A minibinder for a Sphingobacterium adhesin-domain protein

The target was an auto-transporter adhesin head GIN domain-containing protein from Sphingobacterium, possibly a single domain of it. Its site consisted mainly of two strands and their adjoining loops. All structures and changes in binding described here were computed, not measured.

Target sequence: MKLLATLLVCAVLQSCHVNNLRKKDQHALYINTIVPARTFLEISTEDSGTFSVDAINKSSDNIVLTTETSEVMMKKNNTYSLTIGEKKNLRIKNISGQEIGIKLKVYNHSSKVIQQLNKL

Starting binder: DPFVLELSASNGSLEIVEREVSPDGAEVRLRVTGDSARFRFSARPPDDDSFPLRQDAEPSGDAEVVIRYPPPPSS

Predicted starting complex, target first:
């Protein structure tokens, strides 16, 4: 019972900190999006500045994260954290024949987030 | 306007701040208001059902979201 009570207190404190942090970090953008079959979603910012992304593939294995220097095949439910440099972008490619769901958190950006959808 | 937009929101509001259409493509700018808002939108060209973007978003405060589309294929 002590362990459960300790976990409850920690959870409450973490919830309060998360709420306060969300107000301070009002530039974070949390997204659940559907990427259509054989398209890619490109993430950038208006000032072409640096930003960070946490991404989770909610669907099949057929999502590829592409930056200028790397490609990563996303496994289902794994979290992938990337930092995108100045004048760069992130491409989220759905190479499959069906739509795929993905979760994103975009943060550490200094300008508005741009999402551009393109066909492959 | 060449785009079909479907918008809904709960515990907040979603408004179109700007739409821009040019030969080089289209841009939609949306403003989201509300700390705990959840909103859904779907955007697609009217003549291309293979190209919708569907999204549920939970911004961590007031935010703007920019969506861009390439130009439609040449006719």

The binder began with its fifth strand paired, backbone to backbone, with target Tyr30, Asn32 and Ile34, and its sixth with target Val113, Gln115 and Leu117. Each step mutated the baseline, meaning the best binder so far, and only improvements were carried forward.

The first step, isoleucine 67 to glutamine, arginine 68 to methionine and proline 70 to isoleucine, was predicted to weaken binding greatly. In the sixth strand, Ile67 had rested on target Gln115, and Arg68 on target Ile114 and Gln116. The variant could not be placed reliably, so no single mutation could be blamed.

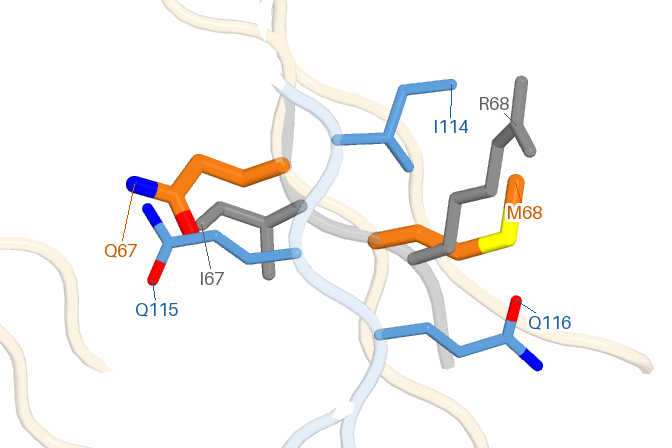
Arginine 68 to methionine and isoleucine 67 to glutamine, overlaid on the earlier pose, with old side chains gray, new ones orange and target Ile114, Gln115 and Gln116 blue. Dashes in these pictures mark polar contacts in a single prediction; the text goes by what most predictions agree on, which may be fewer bonds.

Proline 59 to alanine with proline 72 to isoleucine was predicted to strengthen binding, and both were kept. Ala59 made less contact with target Leu29 than proline had, but binder Ala57 settled against target Ile31. Loop position 72 had no lasting contact either way. Removing a proline may have relaxed the fifth strand, though neither mutation was tested alone.

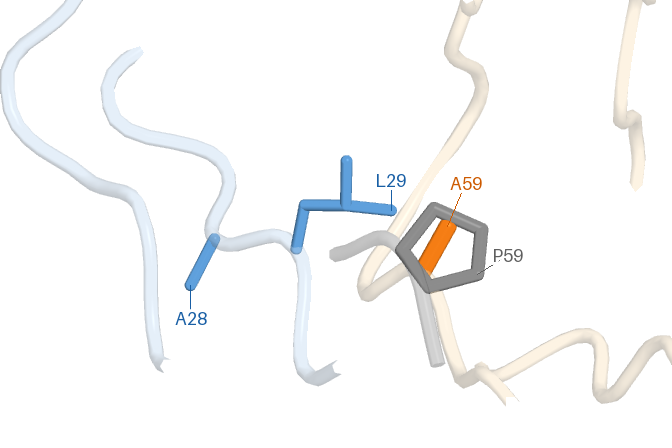
Proline 59 to alanine beside target Ala28 and Leu29, with the old binder overlaid on the new pose.

Arginine 54 to threonine was predicted to boost binding and joined the baseline. This fifth-strand position gave up a salt bridge to target Glu99 and packing against Ile34, but kept its backbone hydrogen bonds to target Thr33 and Ile34. Threonine's preference for strands plausibly outweighed the losses.

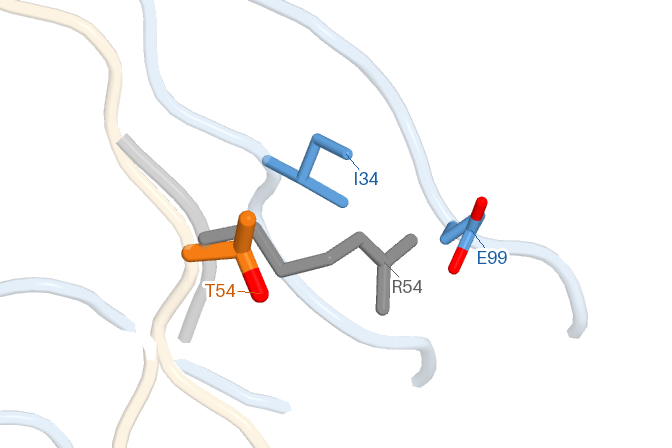
Arginine 54 to threonine, with target Ile34 and Glu99.

Proline 70 to phenylalanine was predicted to be very damaging. Where the loop proline had only grazed the target, phenylalanine lay against target Gln116 and formed a backbone hydrogen bond with Leu117. However, binder Leu53 left target Leu41, and binder Arg29 approached the similarly charged target Lys112. These shifts may have contributed, but hardly explained so large a drop.

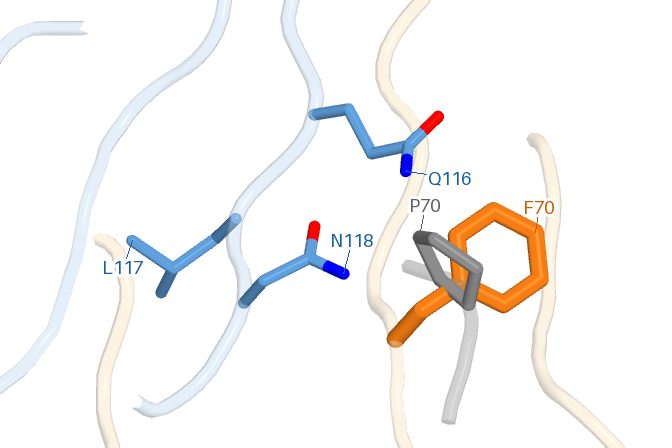
Proline 70 to phenylalanine, with target Gln116, Leu117 and Asn118.

With glycine 61 to aspartate, alanine 63 to glutamine and tyrosine 69 to valine, the modelled interaction got stronger, and all three were retained. Gly61 and Ala63 had scarcely reached the target. Now Asp61 hydrogen-bonded to target His27, while Gln63 leaned on that histidine and bonded to target His109 and the Ala28 backbone. These polar contacts probably more than repaid the packing on target Leu117 lost with Tyr69.

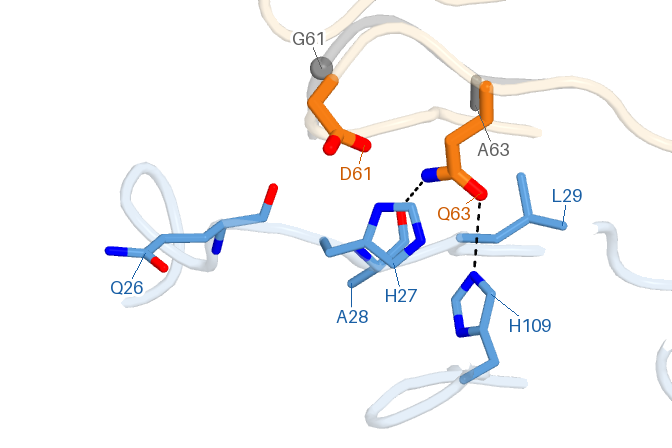
Alanine 63 to glutamine and glycine 61 to aspartate, near target His27, Ala28 and His109.

Proline 23 to glutamate, alanine 57 to valine and isoleucine 67 to leucine were predicted to be tolerated without gain, so the baseline stood. Loop position 23 stayed off the interface, Val57 met target Ile31 as alanine had, and Leu67 drew back from target Gln115.

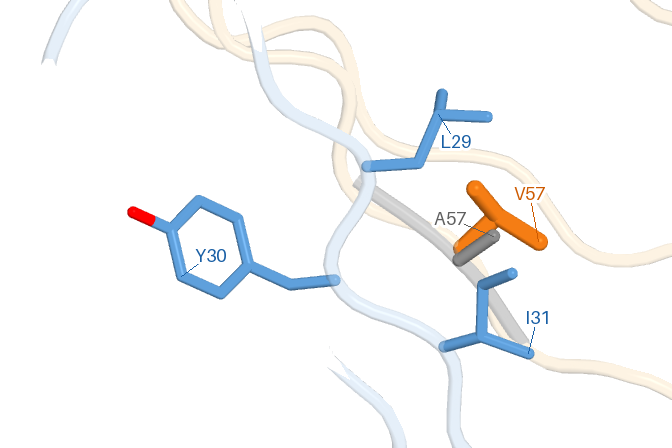
Alanine 57 to valine, with target Leu29, Tyr30 and Ile31.

Phenylalanine 51 to leucine, glutamine 63 to asparagine and valine 66 to isoleucine were predicted to diminish binding sharply. The loop residue Phe51 had covered target Thr39, Leu117, Asn118 and Lys119, whereas leucine reached only Lys119. Asn63 bonded to target His27 and His109 but lost Ala28, and Ile66 added packing against target Glu46 and Lys112. Losing the broad aromatic contact was a plausible cause, though it was not isolated.

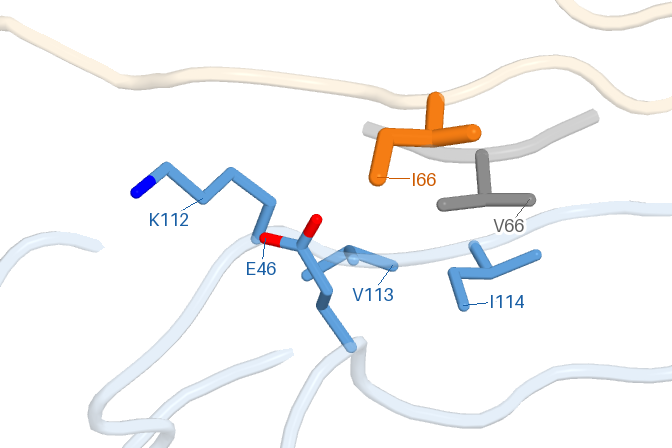
Valine 66 to isoleucine, with target Glu46, Lys112, Val113 and Ile114.

Threonine 54 to proline, alanine 57 to valine and isoleucine 67 to leucine made the modelled interaction much weaker, and no trustworthy complex emerged. Thr54 had paired with the backbone of target Ile34. Proline lacks an amide hydrogen and fits strands poorly, making it the likeliest culprit, since its companions had appeared harmless earlier.

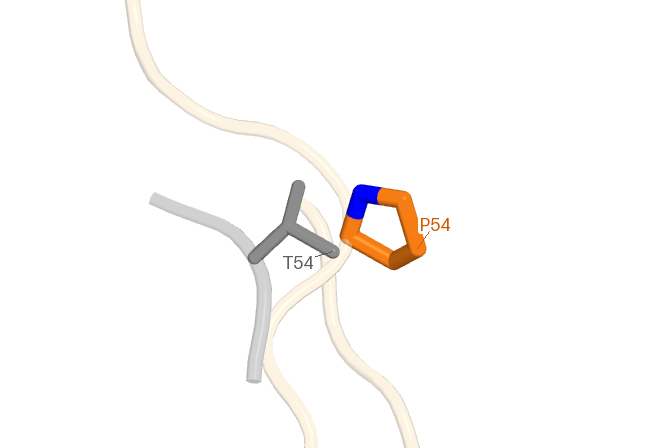
Threonine 54 to proline in the binder.

Leucine 7 to valine was predicted to weaken binding severely. Neither side chain, in the first strand, made lasting contact with the target, yet binder Phe39, Asp48 and Leu53 lost their respective contacts with target Leu29, Lys119 and Leu41. The shorter side chain may have disturbed the binder's own packing.

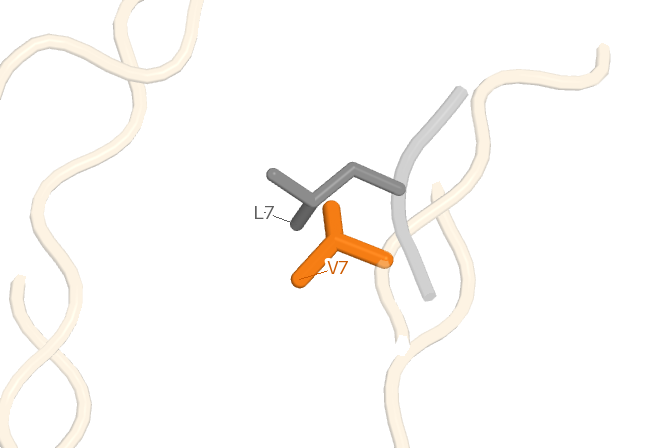
Leucine 7 to valine in the binder.

Proline 52 to isoleucine left predicted binding about the same and was not kept. Both residues merely brushed target Pro36 and Leu117 from a loop, with isoleucine also skimming Ile34, so the added hydrophobic bulk apparently found little to grip.

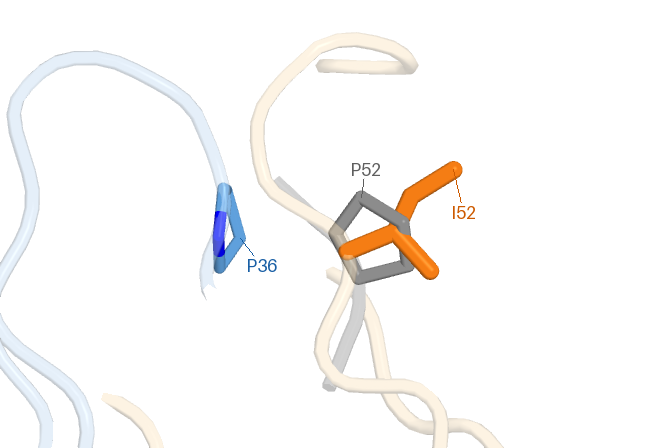
Proline 52 to isoleucine, with target Pro36.

Alanine 59 to methionine with glutamate 64 to arginine was predicted to be highly damaging, leaving the binder's position uncertain. Glu64, in the sixth strand, had lain against target Lys112, where arginine would bring like charges together. Methionine might also have crowded target Ala28 and Leu29, but the two effects could not be separated.

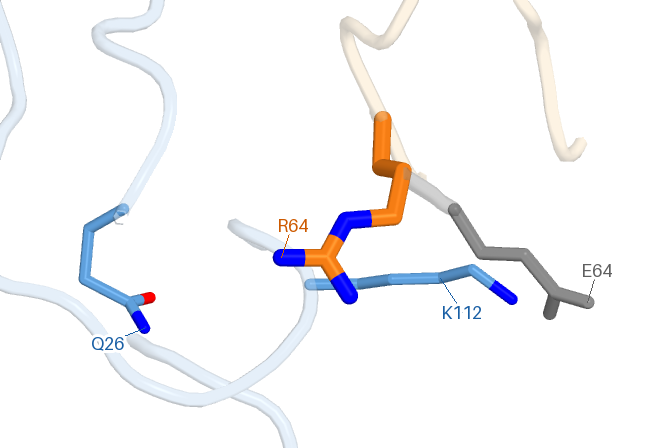
Glutamate 64 to arginine, with target Gln26 and Lys112.

Phenylalanine 39 to leucine with aspartate 48 to asparagine was predicted to diminish binding. The smaller Leu39 no longer reached target Leu29 from the fourth strand, and the neutral Asn48 could not keep the loop's salt bridge to target Lys119. Either loss could have mattered.

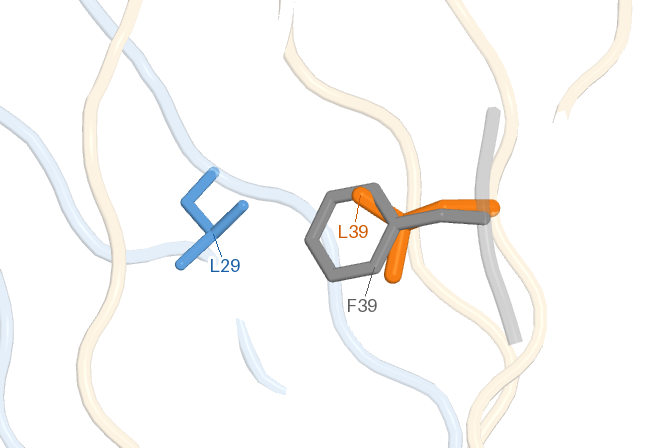
Phenylalanine 39 to leucine, with target Leu29.

Phenylalanine 3 to tyrosine, aspartate 35 to arginine and proline 70 to phenylalanine were predicted to be advantageous and entered the baseline. Loop positions 3 and 35 remained off the interface. Phe70 bonded to the backbone of target Leu117 and spread over Thr39, Leu117, Asn118 and Lys119, partly replacing binder Phe51. Since Phe70 alone had fared badly, its effect seemed to depend on context, perhaps on the room left by the smaller Val69, or on the two accompanying mutations.

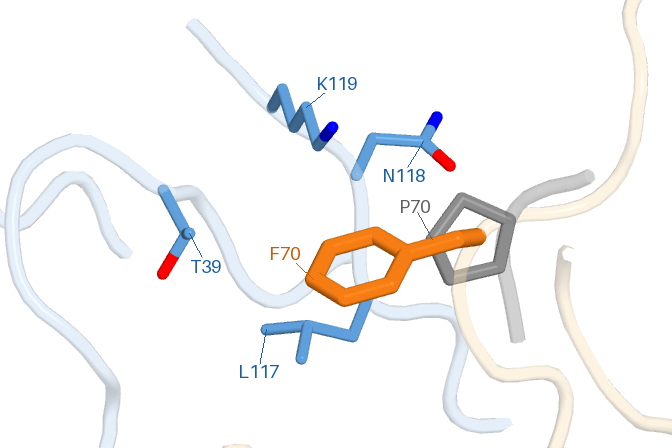
Proline 70 to phenylalanine, with target Thr39, Leu117, Asn118 and Lys119.

On this baseline, threonine 54 to proline, alanine 57 to valine and isoleucine 67 to leucine were predicted to weaken binding greatly. Pro54 lost the backbone hydrogen bonds to target Thr33 and Ile34. Closer packing of Val57 on target Ile31 and Leu67 on target Gln115 apparently could not compensate for the interrupted strand pairing.

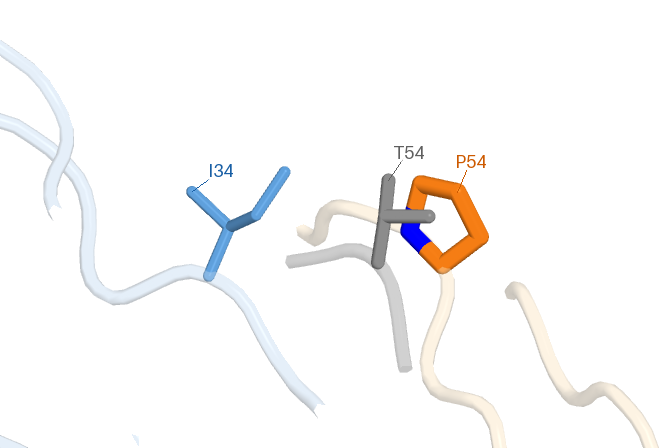
Threonine 54 to proline, with target Ile34.

With leucine 7 to valine, alanine 57 to valine and isoleucine 67 to leucine, the modelled interaction got weaker. Val57 and Leu67 again tightened against target Ile31 and Gln115, while binder Arg68 lost its hydrogen bond to target Gln116. Val7, still away from the interface, was the main suspect given its earlier effect alone.

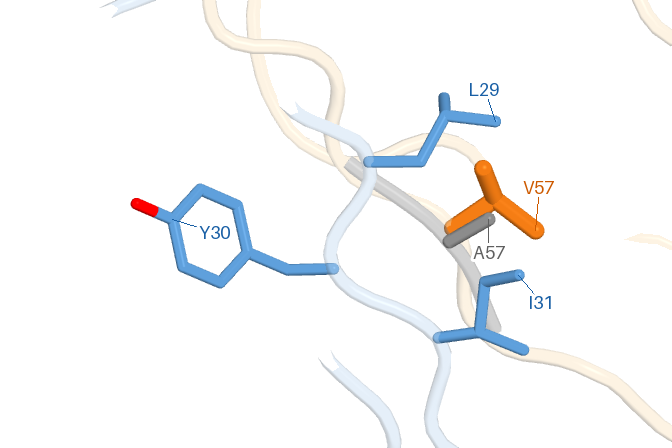
Alanine 57 to valine beside target Leu29, Tyr30 and Ile31.

Threonine 54 to proline by itself was predicted to be damaging. Proline kept a backbone hydrogen bond to target Thr33 and lay against Ile34, but no longer paired with the Ile34 backbone. Neighbouring binder Gln55 also lost its hydrogen bond to target Thr33. This supported the idea that pairing mattered more here than packing.

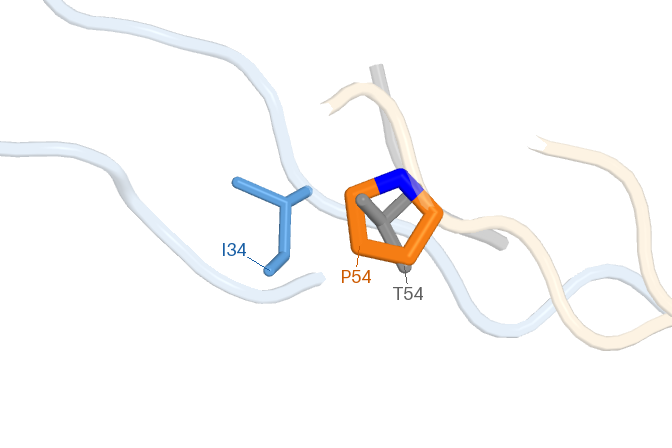
Threonine 54 to proline beside target Ile34.

Serine 60 to alanine was predicted to diminish binding. The loop kept its backbone pairing with target Ala28, but the serine hydroxyl's hydrogen bonds to the backbone of target Gln26 and Ala28 disappeared. A methyl group resting on Ala28 seemed a poor substitute.

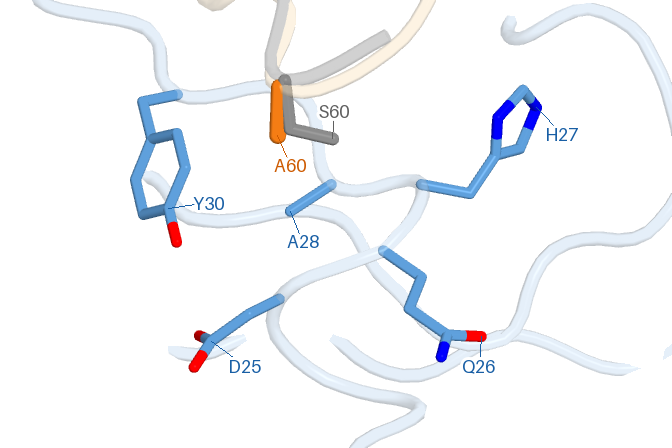
Serine 60 to alanine, near target Gln26, His27 and Ala28.

The best design overall came from the thirteenth step and was predicted to bind far more strongly than the starting binder. It carried Tyr3, Arg35, Thr54, Ala59, Asp61, Gln63, Val69, Phe70 and Ile72.

Final binder: DPYVLELSASNGSLEIVEREVSPDGAEVRLRVTGRSARFRFSARPPDDDSFPLTQDAEASDDQEVVIRVFPIPSS

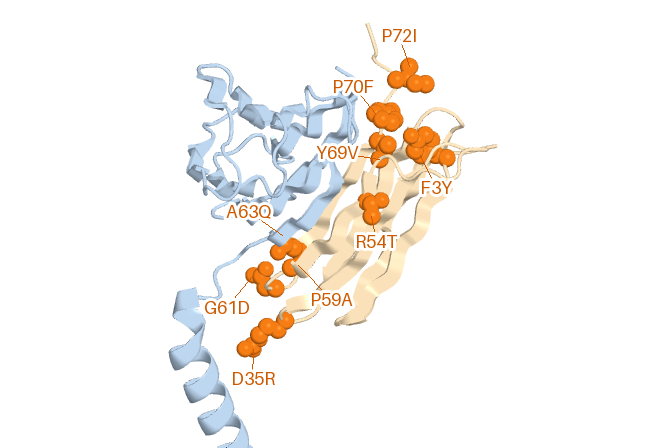
The final complex, with the target pale blue, the binder pale orange and side chains that differ from the start as orange spheres.

For this target, the predictions favored unbroken strand pairing, from binder Thr54, Asp56 and Glu58 to target Ile34, Asn32 and Tyr30, and from binder Val66 and Arg68 to target Val113, Gln115 and Leu117. On the binder, they preferred a strand-friendly residue at 54, a hydroxyl at 60 and, on evidence from combined mutations, a small residue at 59 and hydrogen-bonding side chains at 61 and 63 facing target His27 and His109. They also favored an aromatic ring over target Thr39 and Leu117, supplied by binder Phe51 or, in a suitable context, Phe70. They argued against proline at binder position 54 and against shortening Leu7, and less certainly against shrinking Phe39 or Phe51 or placing a positive charge beside target Lys112.